Mutating an antibody Fv against a DUF3107 domain-containing protein

An arginine on a strand of the target is the most distinctive residue of this site, a long, positively charged side chain set just ahead of a serine and a run of valines. The target is a DUF3107 domain-containing protein from Actinomycetota, possibly a single domain of it, and the binder is an antibody Fv. Every structure and outcome here is a computational prediction, and none comes from an assay.

Target sequence: MEVRIGVQHSPRELSLETKESQDAVLQAFKDAGTGDGLLALSDDRGRSVVVPVEKVLYLEFSGDGARRVGFGES

Starting design: VH: EVQLVESGGGLVQPGGSLRLSCATSGFTFSDYDMSWVRQPPGKALEWLGFIRSKAYGETTEYSASVKGRFSISRDNSQSILYLQMNTLRAEDSATYYCAREHVKKGYFDYWGQGTSVTVSS VL: DIVMTQSPSSLAVSAGEKVTMSCKSSQSLYSDESVGYYVAWYQQKPGQSPKLLIYWASYRYSGVPDRFTGSGSGTDFTLTINGVQAEDLAVYYCKQHLEGNTFGGGTKLELK

Backbone model:
């Protein structure tokens, strides 16, 4: 599954391939918001993508059940 | 409470072998990457390598200084990390630490107390 | 391989003073695939194991006093102690984790 991350004040999206479910990624976002404020995800090669949750505009999921989830003000 | 306890250090002759253990408790060991770090007396910390968590296939990576001589393994059922050291040299004399690594953020948040290895004739 | 260079190698200050120490990497620790920098700071008091202070350049680990501040970007990073206390006497190490892991040589903090 590909996850695309819209970043505040950035002209480009971040992206990664993950084996985690959409719900697991959304839960990680929620948990980061109540934790240290860093969304941390790993790709299927073990590389990490780390983004301050306050800078995330949306998460977009591709594949079966594709959708976009928006957050906060832009 | 998270604990890491190294053991197996001691005196060994050049060319010899030694296996260090790091017993862990207080966390789900298989969910974490684990690293070995050494420190010669009075000198800086040196990362030696890591082993990935179960979810990432427990693959290993080593620093150039020890690659081919040292190997890292783990026993997730007993929550023990190992460092097998072969072809030991005088420059391998150090205190050896195990450290728990955050899988995604890459920091070492818990360290053991260290075990001393001396390579001497 | 990424080299981490710390300066100064040692410094002595009076209690209550502000201390700043430098960590420079041989290449940028920013990745286009994240937002932030792949650097952490560790404290090692005499006779003790290292302890995590700062991660991701500027995030304070749980329980670390707010007098410790990490900052910097690109290849240049600093650790600042605002109002040094006696228990802060230690060697401080930066570490990159963008490609493998590499520690700097350390900065030893002493009281005058």
């Amino acid at each position: 599954m590909e996850v695309r991350i819209g970043v505040q004040h950035s002209p480009r999206e971040l992206s990664l391939e993950t084996k985690e479910s959409q719900d697991a990624v959304l839960q990680a976002f929620k948990d980061a918001g109540t934790g240290d404020g860093l969304l941390a995800l790993s790709d299927d090669r073990g590389r990490s993508v780390v983004v301050p949750v306050e800078k995330v505009l949306y998460l977009e999921f591709s594949g079966d059940g594709a959708r976009r989830v928006g957050f906060g003000e832009s | 409470e998270v604990q890491l306890v190294e053991s197996g250090g001691g005196l060994v002759q050049p060319g010899g072998s030694l296996r260090l253990s790091c017993a862990t408790s207080g966390f789900t060991f298989s969910d974490y990457d684990m690293s070995w770090v050494r420190q010669p007396p009075g000198k800086a910390l040196e990362w030696l390598g890591f082993i990935r968590s179960k979810a990432y296939g427990e693959t290993t990576e080593y620093s150039a200084s020890v690659k081919g001589r040292f190997s890292i393994s783990r026993d997730n059922s007993q929550s023990i990390l190992y460092l097998q050291m072969n072809t030991l040299r005088a420059e391998d004399s150090a205190t050896y630490y195990c450290a728990r690594e955050h899988v995604k953020k890459g920091y070492f948040d818990y360290w053991g107390q260290g075990t001393s290895v001396t390579v001497s004739s | 391989d990424i080299v981490m260079t710390q300066s100064p190698s040692s410094l002595a200050v009076s209690a209550g003073e502000k201390v700043t120490m430098s960590c420079k990497s041989s290449q940028s620790l920013y990745s286009d695939e994240s937002v932030g920098y792949y650097v952490a700071w560790y404290q090692q008091k005499p006779g003790q194991s290292p302890k995590l202070l700062i991660y991701w350049a500027s995030y304070r680990y749980s329980g670390v006093p707010d007098r410790f501040t990490g900052s910097g970007s690109g290849t240049d990073f600093t650790l600042t102690i605002n109002g040094v206390q006696a228990e802060d006497l230690a060697v401080y190490y930066c570490k990159q984790h963008l490609e493998g892991n590499t520690f700097g040589g350390g900065t030893k903090l002493e009281l005058k």

Numbering runs sequentially along each chain and follows no antibody scheme. Binder residues are marked heavy or light. Each mutant is made from the incumbent, the best design so far, and compared with it.

In the starting model, the heavy chain meets the target around Ala40 to Ser48 and forms salt bridges with target Glu20 and Asp36. The light chain covers a nonpolar surface made of target Val7, Leu38, Val50, Val51 and Pro52, while light Glu33 pairs with the arginine, target Arg47.

The first mutant is light Ser34Ile, in CDR-L1. The serine hydrogen-bonds to the backbone of target Val50 and rests against that residue. This variant is one to drop, as it is predicted to bind the target far worse. No reliable pose emerges, so there are no new contacts to read. Isoleucine has no hydroxyl to offer the target backbone, and its bulk probably fits poorly so close to the strand.

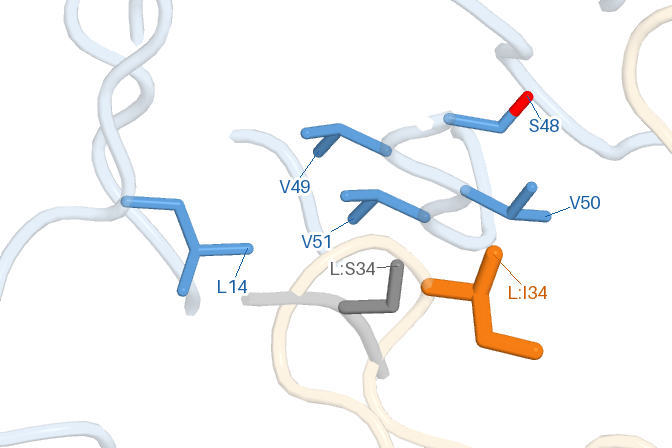
Light Ser34Ile is laid onto the earlier design's pose, with the old side chain in gray, the new one in orange, and target Leu14 and Ser48 to Val51 in blue. These views use one predicted model apiece and draw its polar contacts as dashes; the text follows the consensus of the predictions, so the two can differ.

Light Ser34Tyr + Val35Leu + Tyr59Arg changes CDR-L1 and CDR-L2 together. Light Ser34 bonds to target Val50, and light Tyr59 leans on target Leu38. Light Val35 sits among target Val7, Val51 and Pro52, with a backbone hydrogen bond to Val50. With these mutations, predicted binding weakens sharply. The binder cannot be placed with confidence. A crowded position 34, a reshaped position 35 or a charge beside the target leucine could each contribute, and this mutant does not separate them.

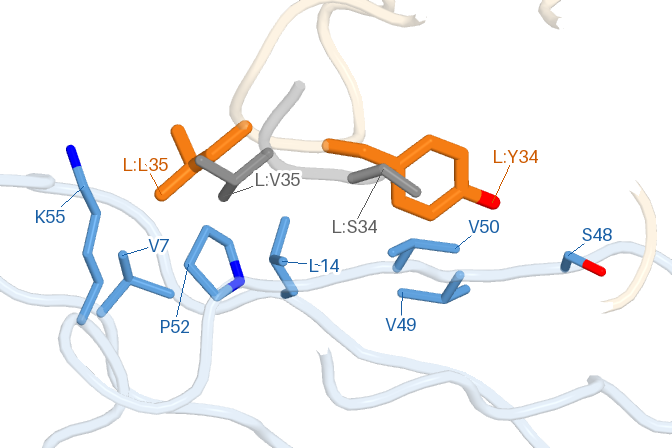
Light Val35Leu and Ser34Tyr appear with target Val7, Leu14, Ser48 to Val50, Pro52 and Lys55.

Light Val35Lys puts a long, charged side chain where the valine touches target Val7, Val51 and Pro52. The variant probably binds the target far worse, according to the prediction, and the starting design stays the incumbent. The model settles on no dependable arrangement. A likely reason is that these nonpolar residues cannot compensate an ammonium group for the water it would lose.

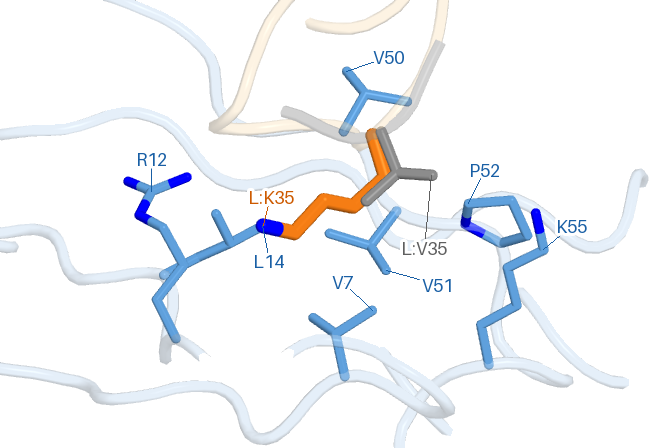
Light Val35Lys is laid onto the earlier design's pose near target Val7, Arg12, Leu14, Val50 to Pro52 and Lys55.

Light Val35Ile adds a carbon to the same valine, again facing target Val7, Val51 and Pro52. Against the incumbent, the advantage in predicted binding goes to the mutant, and light Ile35 is carried forward. It keeps those contacts and the backbone bond to target Val50, and it also reaches target Leu14. Nearby, light Asp32 gains a salt bridge with target Arg12, and light Glu33 now lies against target Arg47. Isoleucine seems to fill more of the patch while preserving valine's branch at the beta carbon.

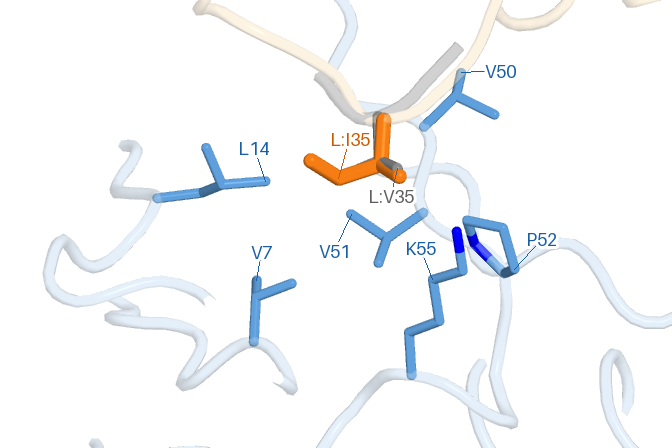
Light Val35Ile is shown with target Val7, Leu14, Val50 to Pro52 and Lys55.

Light Ile35Leu moves that branch one carbon outward, in a side chain touching target Val7, Leu14, Val51 and Pro52. The change decreases the binder's computed affinity for the target. Leucine still meets target Val7 and Leu14 but loses Val51, Pro52 and the backbone bond to Val50. The salt bridge from light Asp32 also goes. Since the two side chains are isomers, shape evidently matters here as well as hydrophobicity, perhaps because beta branching favors an extended backbone that can pair with a strand.

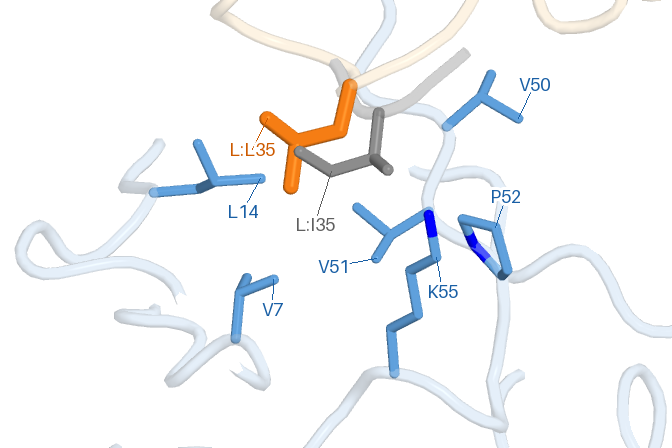
Light Ile35Leu is shown with target Val7, Leu14, Val50 to Pro52 and Lys55.

The mutation modeled next is light Trp56His, in CDR-L2, where the tryptophan lies over target Leu38 and Val50. It appears to impair predicted binding severely. No trustworthy pose is found. Histidine is smaller and more polar than tryptophan, so it probably cannot cover these aliphatic side chains as the broad indole ring does.

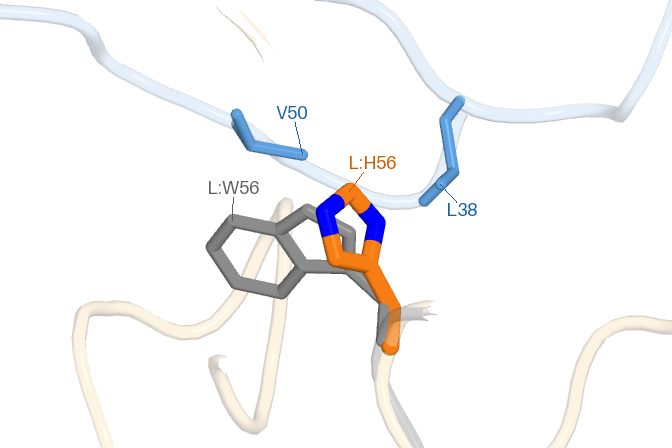
Light Trp56His is laid onto the earlier design's pose beside target Leu38 and Val50.

Heavy Lys104Tyr alters CDR-H3, where the incumbent's lysine runs along target Ala40, Leu41 and Ser42. The variant is dropped, with far worse binding expected. Its position on the target is unresolved. Lysine offers a slim, flexible chain with a charged tip, which reaches target Glu20 in the starting model, and a rigid ring may be unable to follow the same path.

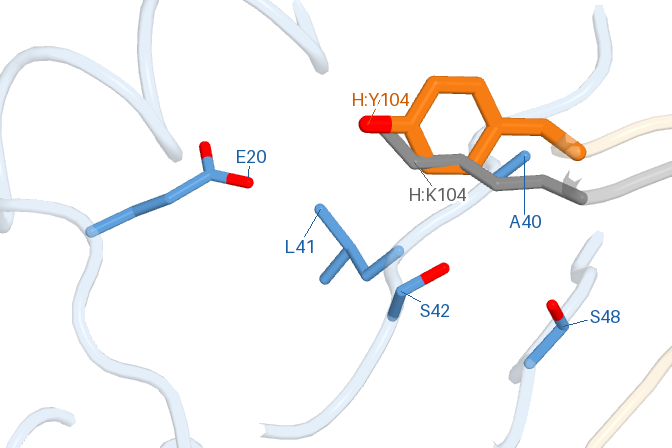
Heavy Lys104Tyr is laid onto the earlier design's pose with target Glu20, Ala40 to Ser42 and Ser48.

Heavy Arg52Gly, in CDR-H2, replaces an arginine that hydrogen-bonds to the backbone of target Gly46. With this mutation, modeled binding weakens. The glycine makes no lasting contact, and light Glu33 no longer packs against target Arg47. Losing the hydrogen bond is the simplest explanation, although glycine may also loosen the loop.

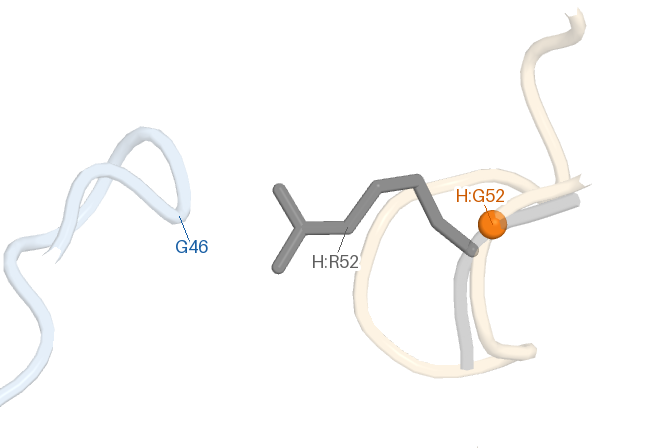
Heavy Arg52Gly is shown with target Gly46.

Heavy Tyr56Asp, also in CDR-H2, exchanges a ring resting on target Arg45 and Gly46 for a short acid. The prediction is that this variant probably binds worse. The aspartate holds no steady contact, even with that arginine. CDR-H3 contacts shift too: heavy Lys104 trades target Ala40 and Leu41 for Ser48, while heavy Lys105 leaves target Ala40, lies against Asp36 and bonds to the Leu38 backbone. Aspartate is probably too short to replace the ring, and target Asp43 and Asp44 may repel it.

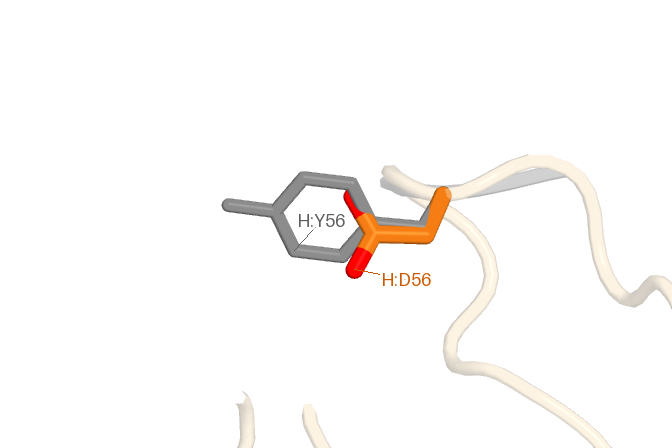
Heavy Tyr56Asp is shown with the old binder laid onto the new pose and no target residue near enough to draw.

Heavy Asp33Phe + heavy His102Asn + light Glu33Ile spans CDR-H1, CDR-H3 and CDR-L1. Neither heavy residue has a steady target contact beforehand, while light Glu33 lies along target Arg47 and forms a salt bridge with it. The combination greatly increases predicted affinity, and all three mutations pass into the new incumbent. Heavy Phe33 covers target Gly46, light Ile33 contacts target Arg47 and Val49, and heavy Asn102 still has no steady partner. Heavy Tyr56 gains contacts with target Lys19, Asp44 and the Asp43 backbone, while light Tyr55 loses its packing against target Asp36.

A glycine leaves the backbone open to a flat ring, and an arginine has a nonpolar stem, so the added packing plausibly outweighs an exposed salt bridge. No single mutation can take the credit, because none is tested alone.

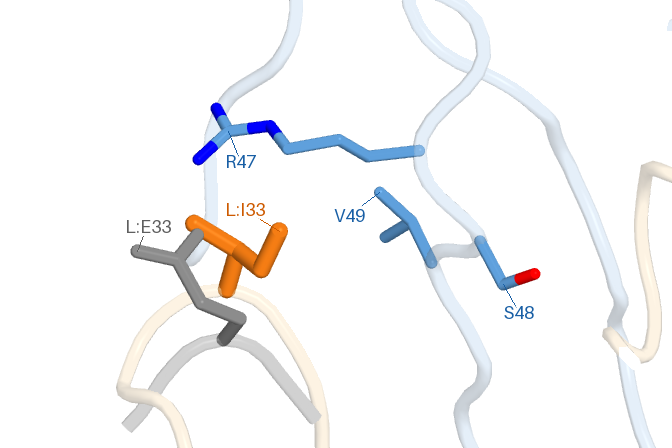
Light Glu33Ile is shown with target Arg47, Ser48 and Val49.

Light Ser34Val replaces a serine that now bonds to the backbones of target Ser48 and Val50 and still rests on Val50. In computed binding, the advantage lies with the incumbent by a wide margin. The mutant yields no credible pose. Valine is smaller than the isoleucine tried here earlier and fares similarly, which suggests that the position needs the hydroxyl, a very small side chain, or both.

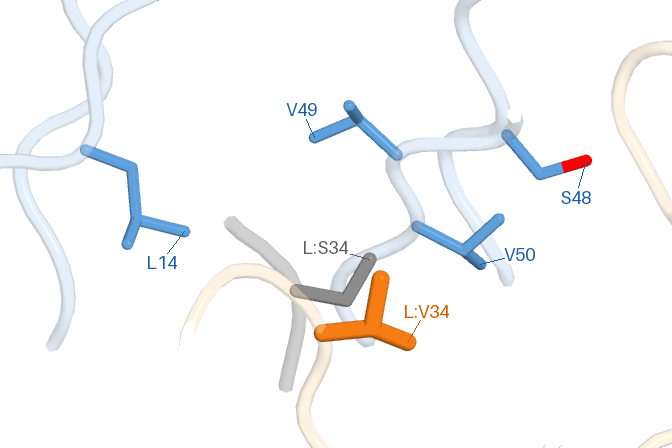
Light Ser34Val is shown with target Leu14, Ser48, Val49 and Val50.

Modeled in this case is light Ile35Phe, which brings a ring to the isoleucine's place among target Val7, Leu14, Val51 and Pro52. It appears to impair predicted binding. Phenylalanine keeps target Val7, Pro52 and the Val50 backbone bond, but exchanges Leu14 and Val51 for Lys55, in a target helix. Neighboring light Ser34 loses its bond to target Ser48 and its packing on Val50. The ring seems to fit the patch poorly enough to disturb the loop.

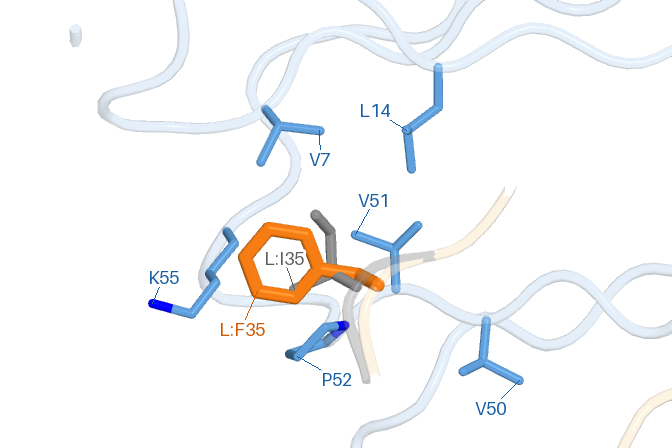
Light Ile35Phe is shown with target Val7, Leu14, Val50 to Pro52 and Lys55.

Heavy Val103Trp + heavy Lys104Phe + light Trp56Ile redistributes aromatic bulk. Heavy Val103 touches target Gly46, heavy Lys104 crosses target Ala40 and Leu41 and pairs with Glu20, and both bond through their backbones to target Ser48. Light Trp56 covers target Leu38, Ser48 and Val50. This variant is set aside, being predicted to bind far worse.

Heavy Trp103 spreads over target Ser42 and Gly46 to Ser48 but lacks the backbone bond. Heavy Phe104 keeps its own bond and meets target Leu41 and Ser42, without the salt bridge, and light Ile56 retains target Leu38 and Val50. Light Asp32 and Tyr38 gain contacts, yet heavy Phe33 leaves target Gly46 and heavy Tyr56 loses target Lys19 and Ser42. The new rings may displace more useful interactions, though the individual effects are unknown.

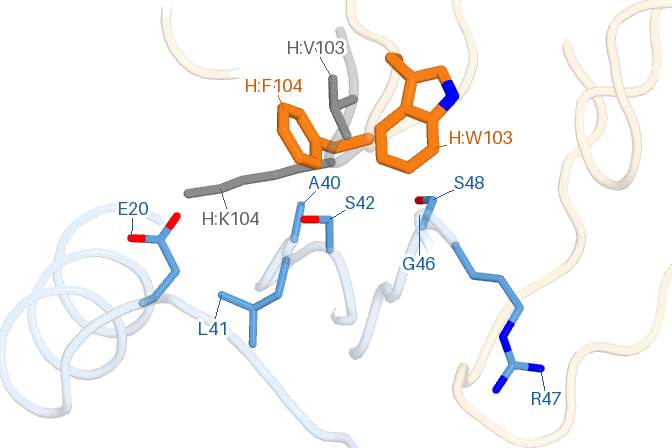
Heavy Lys104Phe and Val103Trp appear with target Glu20, Ala40 to Ser42 and Gly46 to Ser48.

Heavy Lys104Ile + heavy Lys105His + light Asp32Arg alters charges on both chains. The lysines pair with target Glu20 and Asp36, respectively, and both touch Ala40, while light Asp32 only grazes target Arg12 and Leu14. With these mutations, expected binding weakens greatly. No convincing complex forms in the model. Removing the salt bridges is a plausible cause, but an arginine placed near target Arg12 could add repulsion.

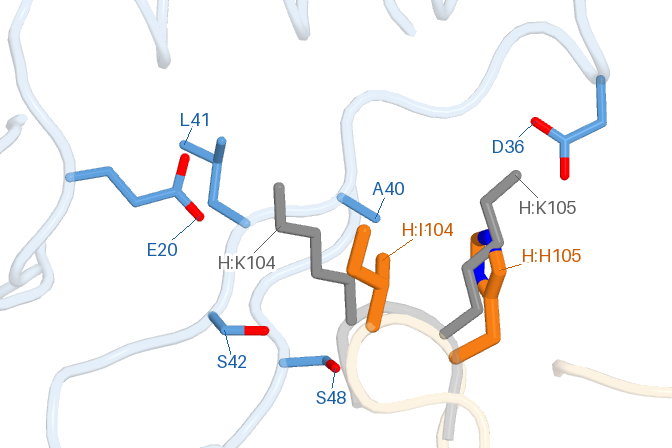
Heavy Lys104Ile and Lys105His appear with target Glu20, Asp36, Ala40 to Ser42 and Ser48.

Heavy Tyr56Glu + heavy Val103His + light Trp56Ser makes each position more polar. Heavy Tyr56 lies against target Lys19 and Asp44 to Gly46, bonding to Ser42 and the Asp43 backbone. Heavy Val103 meets target Gly46 and Ser48, and light Trp56 covers target Leu38, Ser48 and Val50. As modeled, the variant probably binds far worse. Heavy Glu56 has no stable contact, heavy His103 bonds to the target Gly46 backbone, and light Ser56 merely brushes target Leu38 and Val50. Heavy Phe33 loses target Gly46 and light Ser34 loses its Ser48 bond, despite some gains elsewhere on the light chain. Lost aromatic surface is a likely cause, consistent with the single mutants at heavy 56 and light 56.

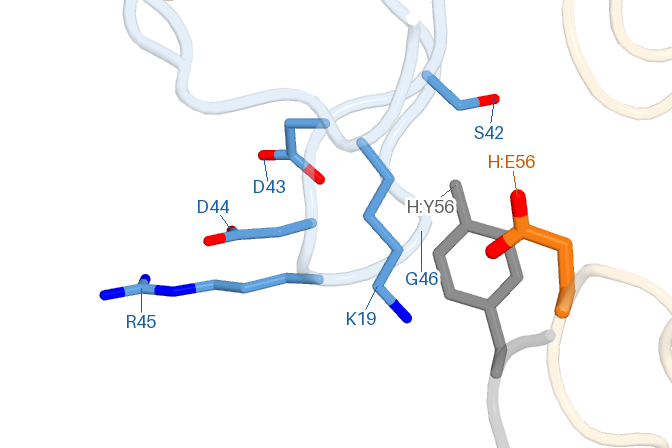
Heavy Tyr56Glu is shown with target Lys19 and Ser42 to Gly46.

The best design overall carries heavy Asp33Phe + heavy His102Asn + light Glu33Ile + light Val35Ile. It is predicted to bind far better than the start, with moderate confidence in the modeled interface.

Final design: VH: EVQLVESGGGLVQPGGSLRLSCATSGFTFSDYFMSWVRQPPGKALEWLGFIRSKAYGETTEYSASVKGRFSISRDNSQSILYLQMNTLRAEDSATYYCARENVKKGYFDYWGQGTSVTVSS VL: DIVMTQSPSSLAVSAGEKVTMSCKSSQSLYSDISIGYYVAWYQQKPGQSPKLLIYWASYRYSGVPDRFTGSGSGTDFTLTINGVQAEDLAVYYCKQHLEGNTFGGGTKLELK

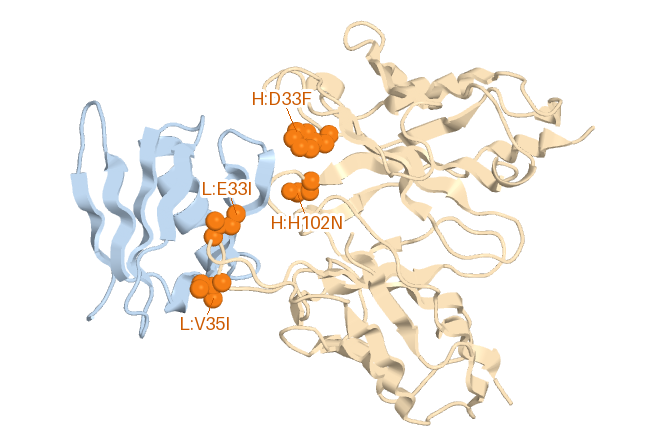
The whole final complex has the target in pale blue, the binder in pale orange and the side chains that differ from the start as orange spheres.

The predictions favor a binder that hydrogen-bonds along the target strand from Gly46 to Val50 and covers the nonpolar surface beside it. On the light chain, that means a small hydroxyl side chain at 34, a beta-branched hydrophobic one at 35, with isoleucine the best of those tried, and a broad tryptophan ring at 56. On the heavy chain, they favor tyrosine at 56 against the target loop around Asp44, and lysines at 104 and 105 facing target Glu20 and Asp36, though 105 is only changed in combination. Arginine is preferred to glycine at heavy 52, although it has no steady contact in the final model. Heavy Phe33 and light Ile33 add packing around target Gly46 to Val49 and are favored as a set with heavy Asn102.

The predictions argue against larger nonpolar residues at light 34, against lysine, leucine or phenylalanine at light 35, against an aromatic ring at heavy 104, and against smaller polar or acidic replacements for the rings at heavy 56 and light 56.